# Designing a minibinder for an Algibacter lectus regulator

The target was the transcriptional regulator of rhamnose utilization from Algibacter lectus, possibly a single domain of it.

Target sequence: MLIDWNVHAKKNNNFVFQDFGKSFYTTLKEATPAFQKYKKIILVYPVFTHHPIETVKYFKSYCKEAGFNFDIITNPKEFIIKKNEAYISVSDRVLGFFLEQCRSNNYEPGTDVGFLSYNETPMKQFIYKGISVISTDFKVLGAKAASFVSEEARIQEYIPTKLILRDSL

Starting binder: MIRIYILRKGDRYIEIIVDSDPDDPDNEALVTVIDLKTGKSVSFKIPDKNLEQFMAGAYDLGFELIFSVTIKVNN

All structures were computer-generated, and the effects on binding were predicted from them rather than measured.

## 1. V42I and L61I

The binder's Val42, on strand 4, rested against target Phe148, while its Leu61, on helix 1, touched target Ala143 and Ala146. Replacing both with isoleucine gave a large predicted gain, and this variant became the incumbent, the design to be edited next.

Ile42 additionally reached the target's Ala145 and Val149, and Ile61 added Ser147. Fuller coverage of this mostly nonpolar helix face probably helped, although neither substitution could be credited separately.

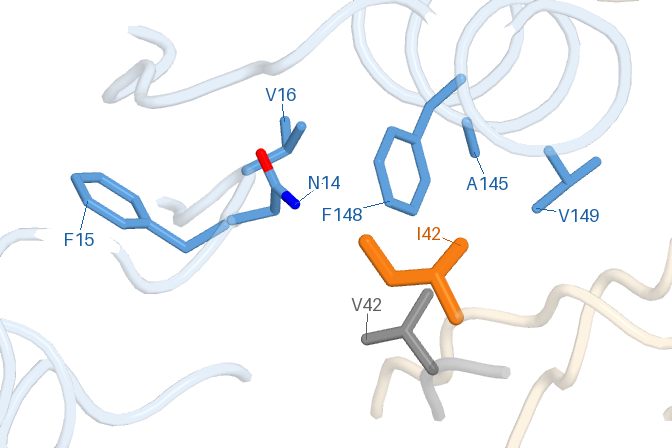
V42I near target Ala145, Phe148 and Val149, with the old side chain gray, the new one orange and target residues blue, as in the other close-ups. These views use one predicted model apiece and draw its polar contacts as dashes; the text goes by what most predictions agree on, which may be fewer bonds.

## 2. I61W

Binder Ile61 lay against the target's Ala143, Ala146 and Ser147. Tryptophan there was predicted to be tolerated, with no advantage, so isoleucine stayed.

The much larger ring touched the same residues, suggesting that this position had room for bulk but little more to gain from it.

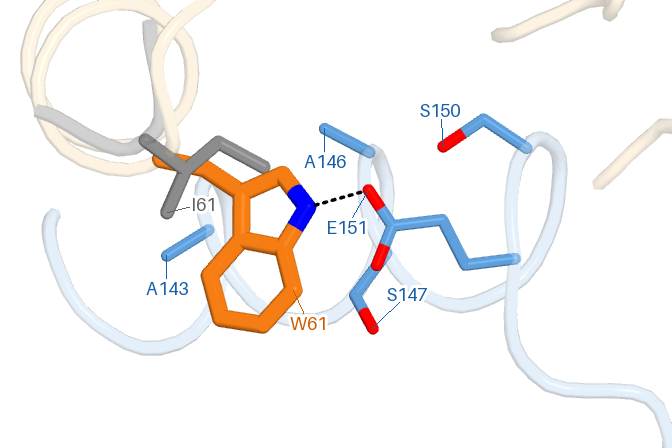
I61W beside target Ala143, Ala146 and Ser147.

## 3. D35N

Asp35, on binder strand 3, contacted target Val149. Its uncharged counterpart, asparagine, was predicted to be harmless but no improvement, and was not kept.

Asn35 retained the contact and hydrogen-bonded to that valine's backbone, while binder Lys40 lost a hydrogen bond to the backbone of target Glu151. These changes may have cancelled out.

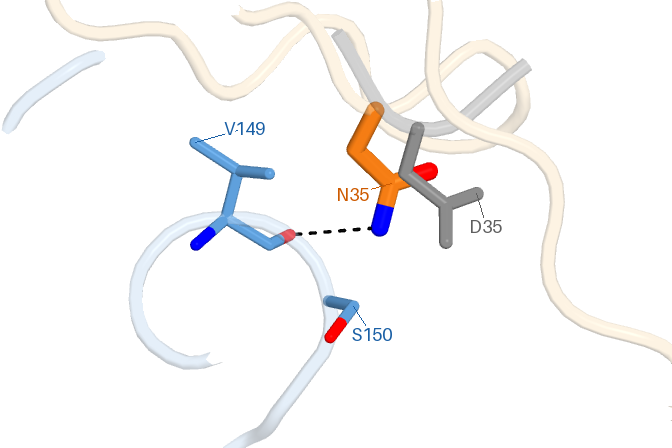
D35N beside target Val149 and Ser150.

## 4. F54I and G57A

On binder helix 1, Phe54 covered target Leu141, Gly142 and Ala145, and Gly57 grazed target Lys139, Gly142 and Ala143. The doubly substituted variant was expected to be a much weaker binder and was discarded.

It could not be placed reliably on the target, so no contacts explained the result. A methyl group at 57 might have crowded the target helix, or the β-branched isoleucine might have fitted poorly at 54.

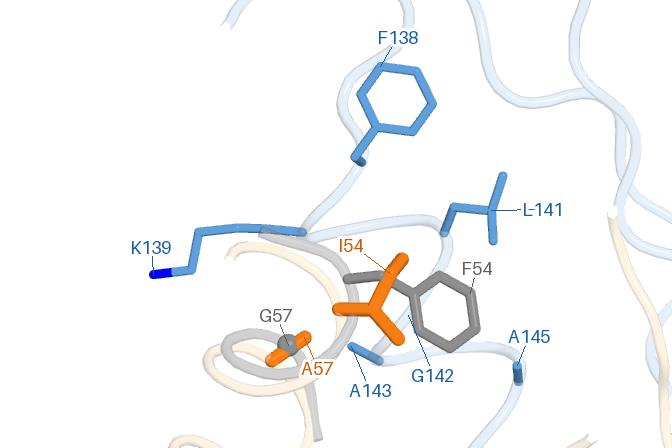
F54I and G57A near target Lys139, Leu141, Gly142, Ala143 and Ala145.

## 5. E28I and K45V

The binder's Glu28, on strand 3, touched target His50, and its Lys45, on strand 4, touched target Met1. Making both hydrophobic was predicted to be advantageous, and this variant became the incumbent.

Ile28 kept the histidine contact and added target Trp5. Val45 also lay against Trp5, paired with it backbone to backbone, and used its backbone to hydrogen-bond to target Gln18. Both new residues favor strands and suit an aromatic neighbor, so together they may have secured the target's N-terminal segment.

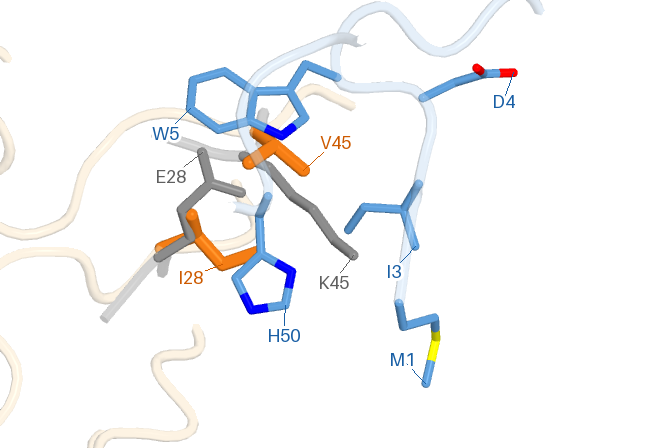
K45V and E28I with target Met1, Trp5 and His50.

## 6. I28F and F54N

Binder Ile28 contacted target Trp5 and His50, while binder Phe54 lay over target Leu141, Gly142 and Ala145. By the model, this variant was about as likely to bind as the incumbent, which stayed.

Phe28 exchanged Trp5 for target Ile3, and Asn54 traded the ring's packing for a hydrogen bond to the backbone of target Phe138. An aromatic residue at 54 thus appeared dispensable in this combination, though one substitution could have offset the other.

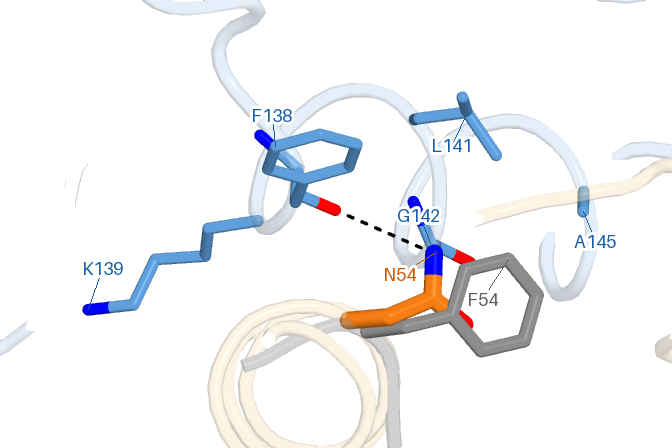
F54N near target Phe138, Leu141, Gly142 and Ala145.

## 7. A58M

Ala58, on binder helix 1, only brushed the target's Gly142, Ala143 and Ala146. Methionine was predicted to be helpful and was carried forward in a new incumbent.

Met58 settled against Gly142 and Ala146. Such small residues leave a shallow hollow on a helix, which a flexible nonpolar chain could plausibly fill. Farther away, binder Pro25 gained contact with target Phe48, and binder Asp26 gained a hydrogen bond to target Thr49, so the benefit may not have been purely local.

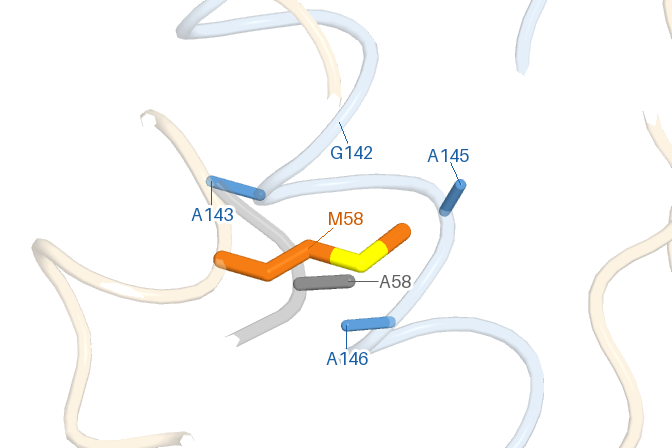
A58M facing target Gly142, Ala143, Ala145 and Ala146.

## 8. F44Y and F54A

Phe44, on binder strand 4, sat among target Ala9, Val16, Leu141 and Ala145, and binder Phe54 shared the last two and also touched Gly142. Changing both produced a predicted loss, and the incumbent stood.

Tyr44 gave up Ala9 and Val16 and met target Phe17, while Ala54 made only glancing contacts. The added hydroxyl may have suited this nonpolar pocket poorly, and alanine probably left a gap, but their effects could not be separated.

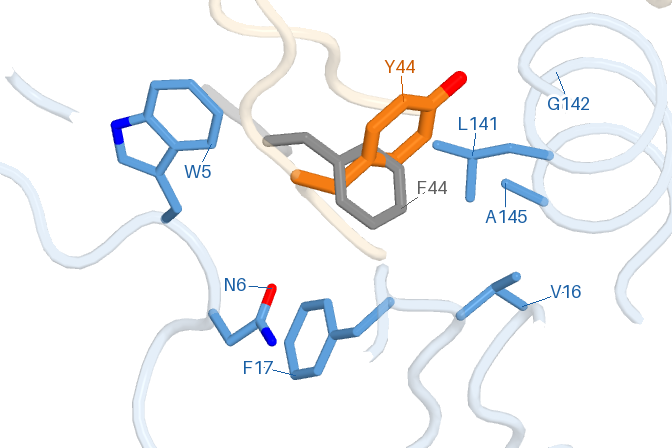
F44Y among target Val16, Phe17, Leu141 and Ala145.

## 9. I42F

Binder Ile42 bridged the target's Ala9 and Val16 and its helix residues Ala145, Phe148 and Val149. Phenylalanine was predicted to be harmful and was not adopted.

Phe42 held the helix contacts but lost Ala9 and Val16, and binder Ser43 lost its backbone hydrogen bond to target His8. The ring was probably too bulky to let the target's N-terminal segment lie close.

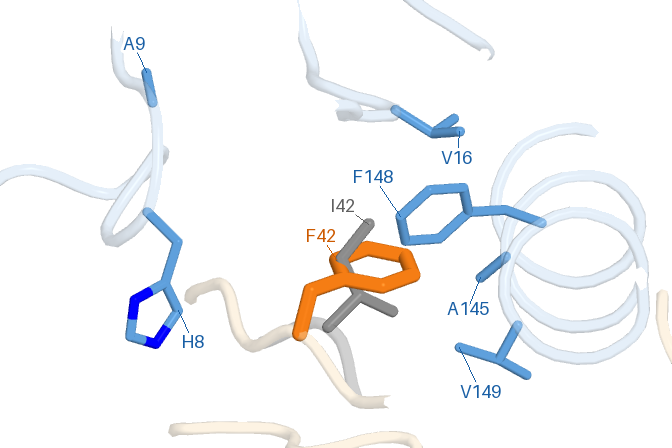
I42F among target Ala9, Val16, Ala145, Phe148 and Val149.

## 10. F44L and V45P

Binder Phe44 occupied the pocket of target Ala9, Val16, Leu141 and Ala145, and neighboring Val45 paired with the backbone of target Trp5. This variant was far less likely to bind, by the model, and was dropped.

Leu44 scarcely reached the pocket walls. Pro45 still touched Trp5 but lost the backbone pairing, consistent with proline having no amide hydrogen to donate. Either defect, or both, could have been responsible.

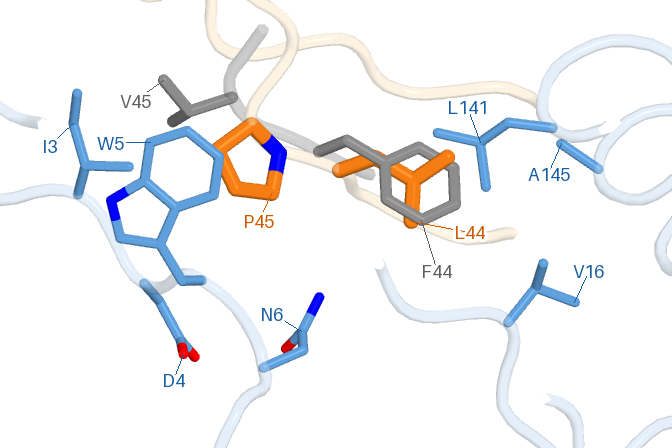
F44L and V45P near target Trp5, Val16, Leu141 and Ala145.

## 11. I28P

The binder's Ile28 touched target Trp5 and His50. Proline in its place was predicted to be damaging, so isoleucine remained.

Pro28 kept only His50, and the bond between binder Ser43 and target His8 disappeared. Losing Trp5 was not a sufficient explanation, since the tolerated Phe28 variant had lost it too. Proline may also have distorted strand 3.

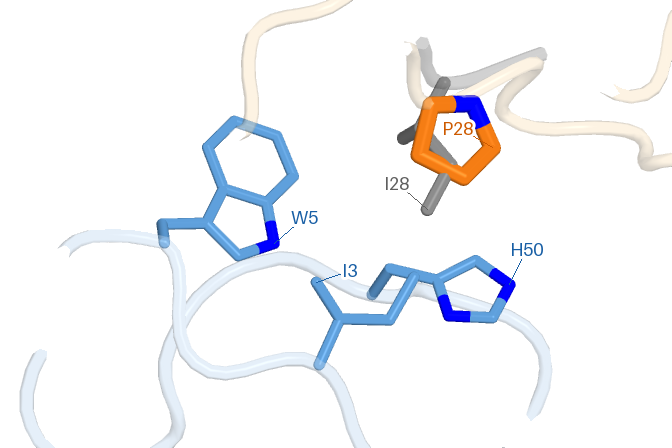
I28P near target Ile3, Trp5 and His50.

## 12. F44R

Binder Phe44, surrounded by target Ala9, Val16, Leu141 and Ala145, was replaced on its own by arginine. The result was a large predicted loss, and the incumbent was retained.

Arg44 hydrogen-bonded to the backbones of target Val7 and Val16 and touched Phe17, but abandoned the original packing. Those bonds probably could not repay the cost of putting a charge into a hydrophobic site.

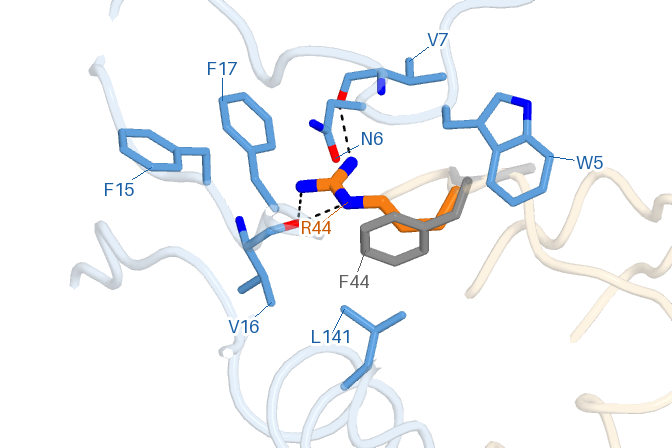
F44R near target Val7, Val16, Phe17 and Leu141.

## 13. R12Y

Arg12, on binder strand 2, made only faint contact with target Ser150 and Glu151. The tyrosine variant was expected to be a weaker binder and was set aside.

Tyr12 gained contact with target Val149, while the distant binder loop at Pro25 and Asp26 left target Phe48 and Thr49 and moved toward Asp92 and Arg93. The local contacts did not explain the loss.

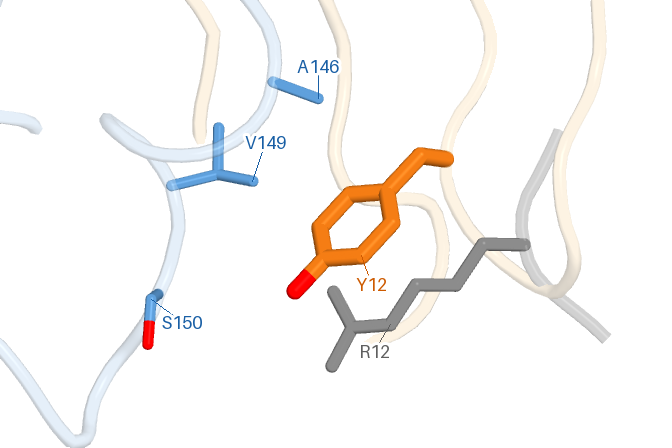
R12Y near target Ala146, Val149 and Ser150, with the old binder superimposed on the new pose.

## 14. D26Q and I28L

The binder's loop residue Asp26 hydrogen-bonded to target Thr49 and the backbone of His50, while its Ile28 touched target Trp5 and His50. This pair of substitutions was predicted to be harmful and was rejected.

Leu28 preserved both contacts, but Gln26 exchanged the original hydrogen bonds for a bond to the backbone of target Phe48. The longer side chain may have matched this loop less well, though a contribution from leucine could not be excluded.

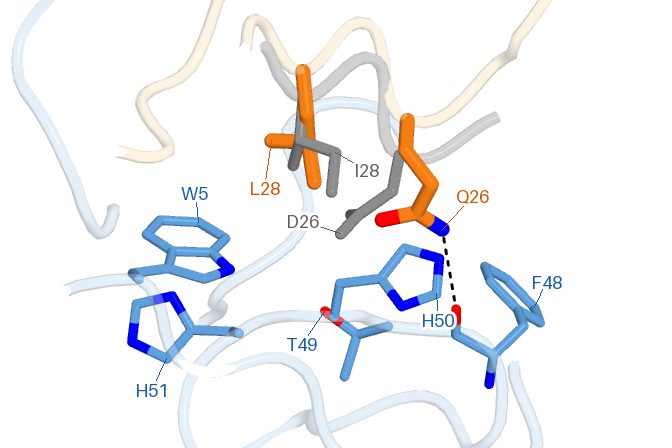
D26Q and I28L with target Trp5, Phe48, Thr49 and His50.

## 15. I46L and K49M

Ile46, on binder strand 4, lay against target Phe138. Lys49, on binder helix 1, formed a salt bridge with target Asp92 and touched Thr121. By the model, this variant was less likely to bind, and the incumbent stayed.

Leu46 kept Phe138 and Met49 kept Thr121, but the uncharged methionine could not maintain the salt bridge. That was a plausible cause, although K49M was not tested alone.

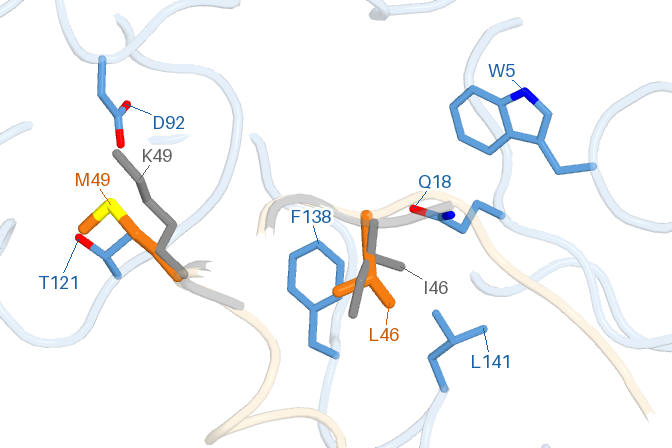
I46L and K49M near target Asp92, Thr121 and Phe138.

## 16. K49M and M58L

Binder Lys49 paired with target Asp92, and binder Met58 covered target Gly142 and Ala146. Substituting both was predicted to be damaging, and neither change was kept.

Leu58 retained methionine's partners, while the salt bridge again vanished, adding to the suspicion that lysine mattered. The bond between binder Ser43 and target His8 also disappeared, as in several other variants with predicted losses, so the cause remained uncertain.

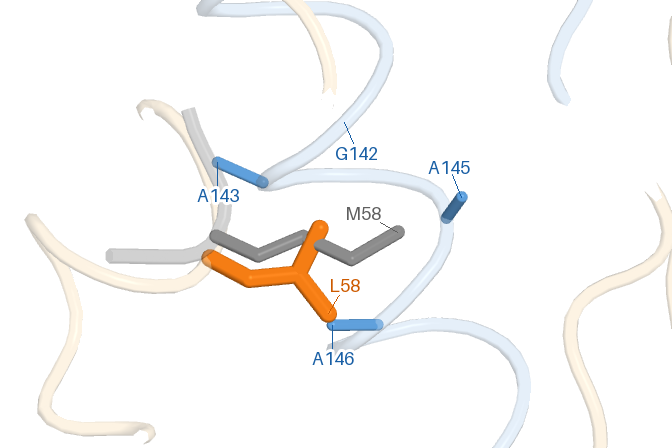
M58L facing target Gly142, Ala143, Ala145 and Ala146.

## The final design

The best design was variant 7, carrying E28I, V42I, K45V, A58M and L61I. Its interface was modelled with confidence, and it was expected to be a much stronger binder than the starting design.

Final binder: MIRIYILRKGDRYIEIIVDSDPDDPDNIALVTVIDLKTGKSISFVIPDKNLEQFMAGMYDIGFELIFSVTIKVNN

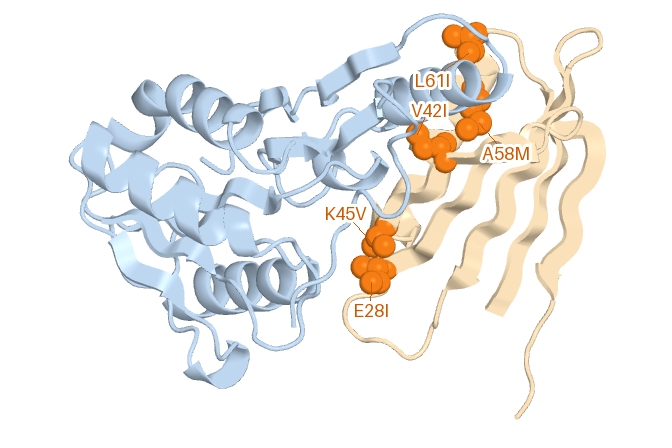
The whole final complex, with the target pale blue, the binder pale orange and side chains that differ from the start as orange spheres.

## What the predictions favored

The predictions favored nonpolar coverage of the target helix from Phe138 to Val149, together with backbone pairing between binder strand 4 and the target's N-terminal segment. At the center, they favored isoleucine at binder position 42 and phenylalanine at 44, both bridging these target regions. Binder Ile28 and Val45, introduced together, supplied strand-forming hydrophobic residues against target Trp5.

On binder helix 1, methionine was preferred to alanine at 58, over target Gly142 and Ala146. Position 61 accepted isoleucine or tryptophan, and 54 tolerated asparagine alongside I28F. Paired substitutions more tentatively supported keeping binder Gly57, binder Asp26 against target Thr49 and His50, and binder Lys49 opposite target Asp92.

The predictions argued against a charge at binder position 44, an aromatic ring at 42, tyrosine at 12, and proline at 28 or, less certainly, 45. Added bulk or new hydrogen bonds were not enough by themselves: the favored side chains fitted the available space while preserving the neighboring backbone pairing.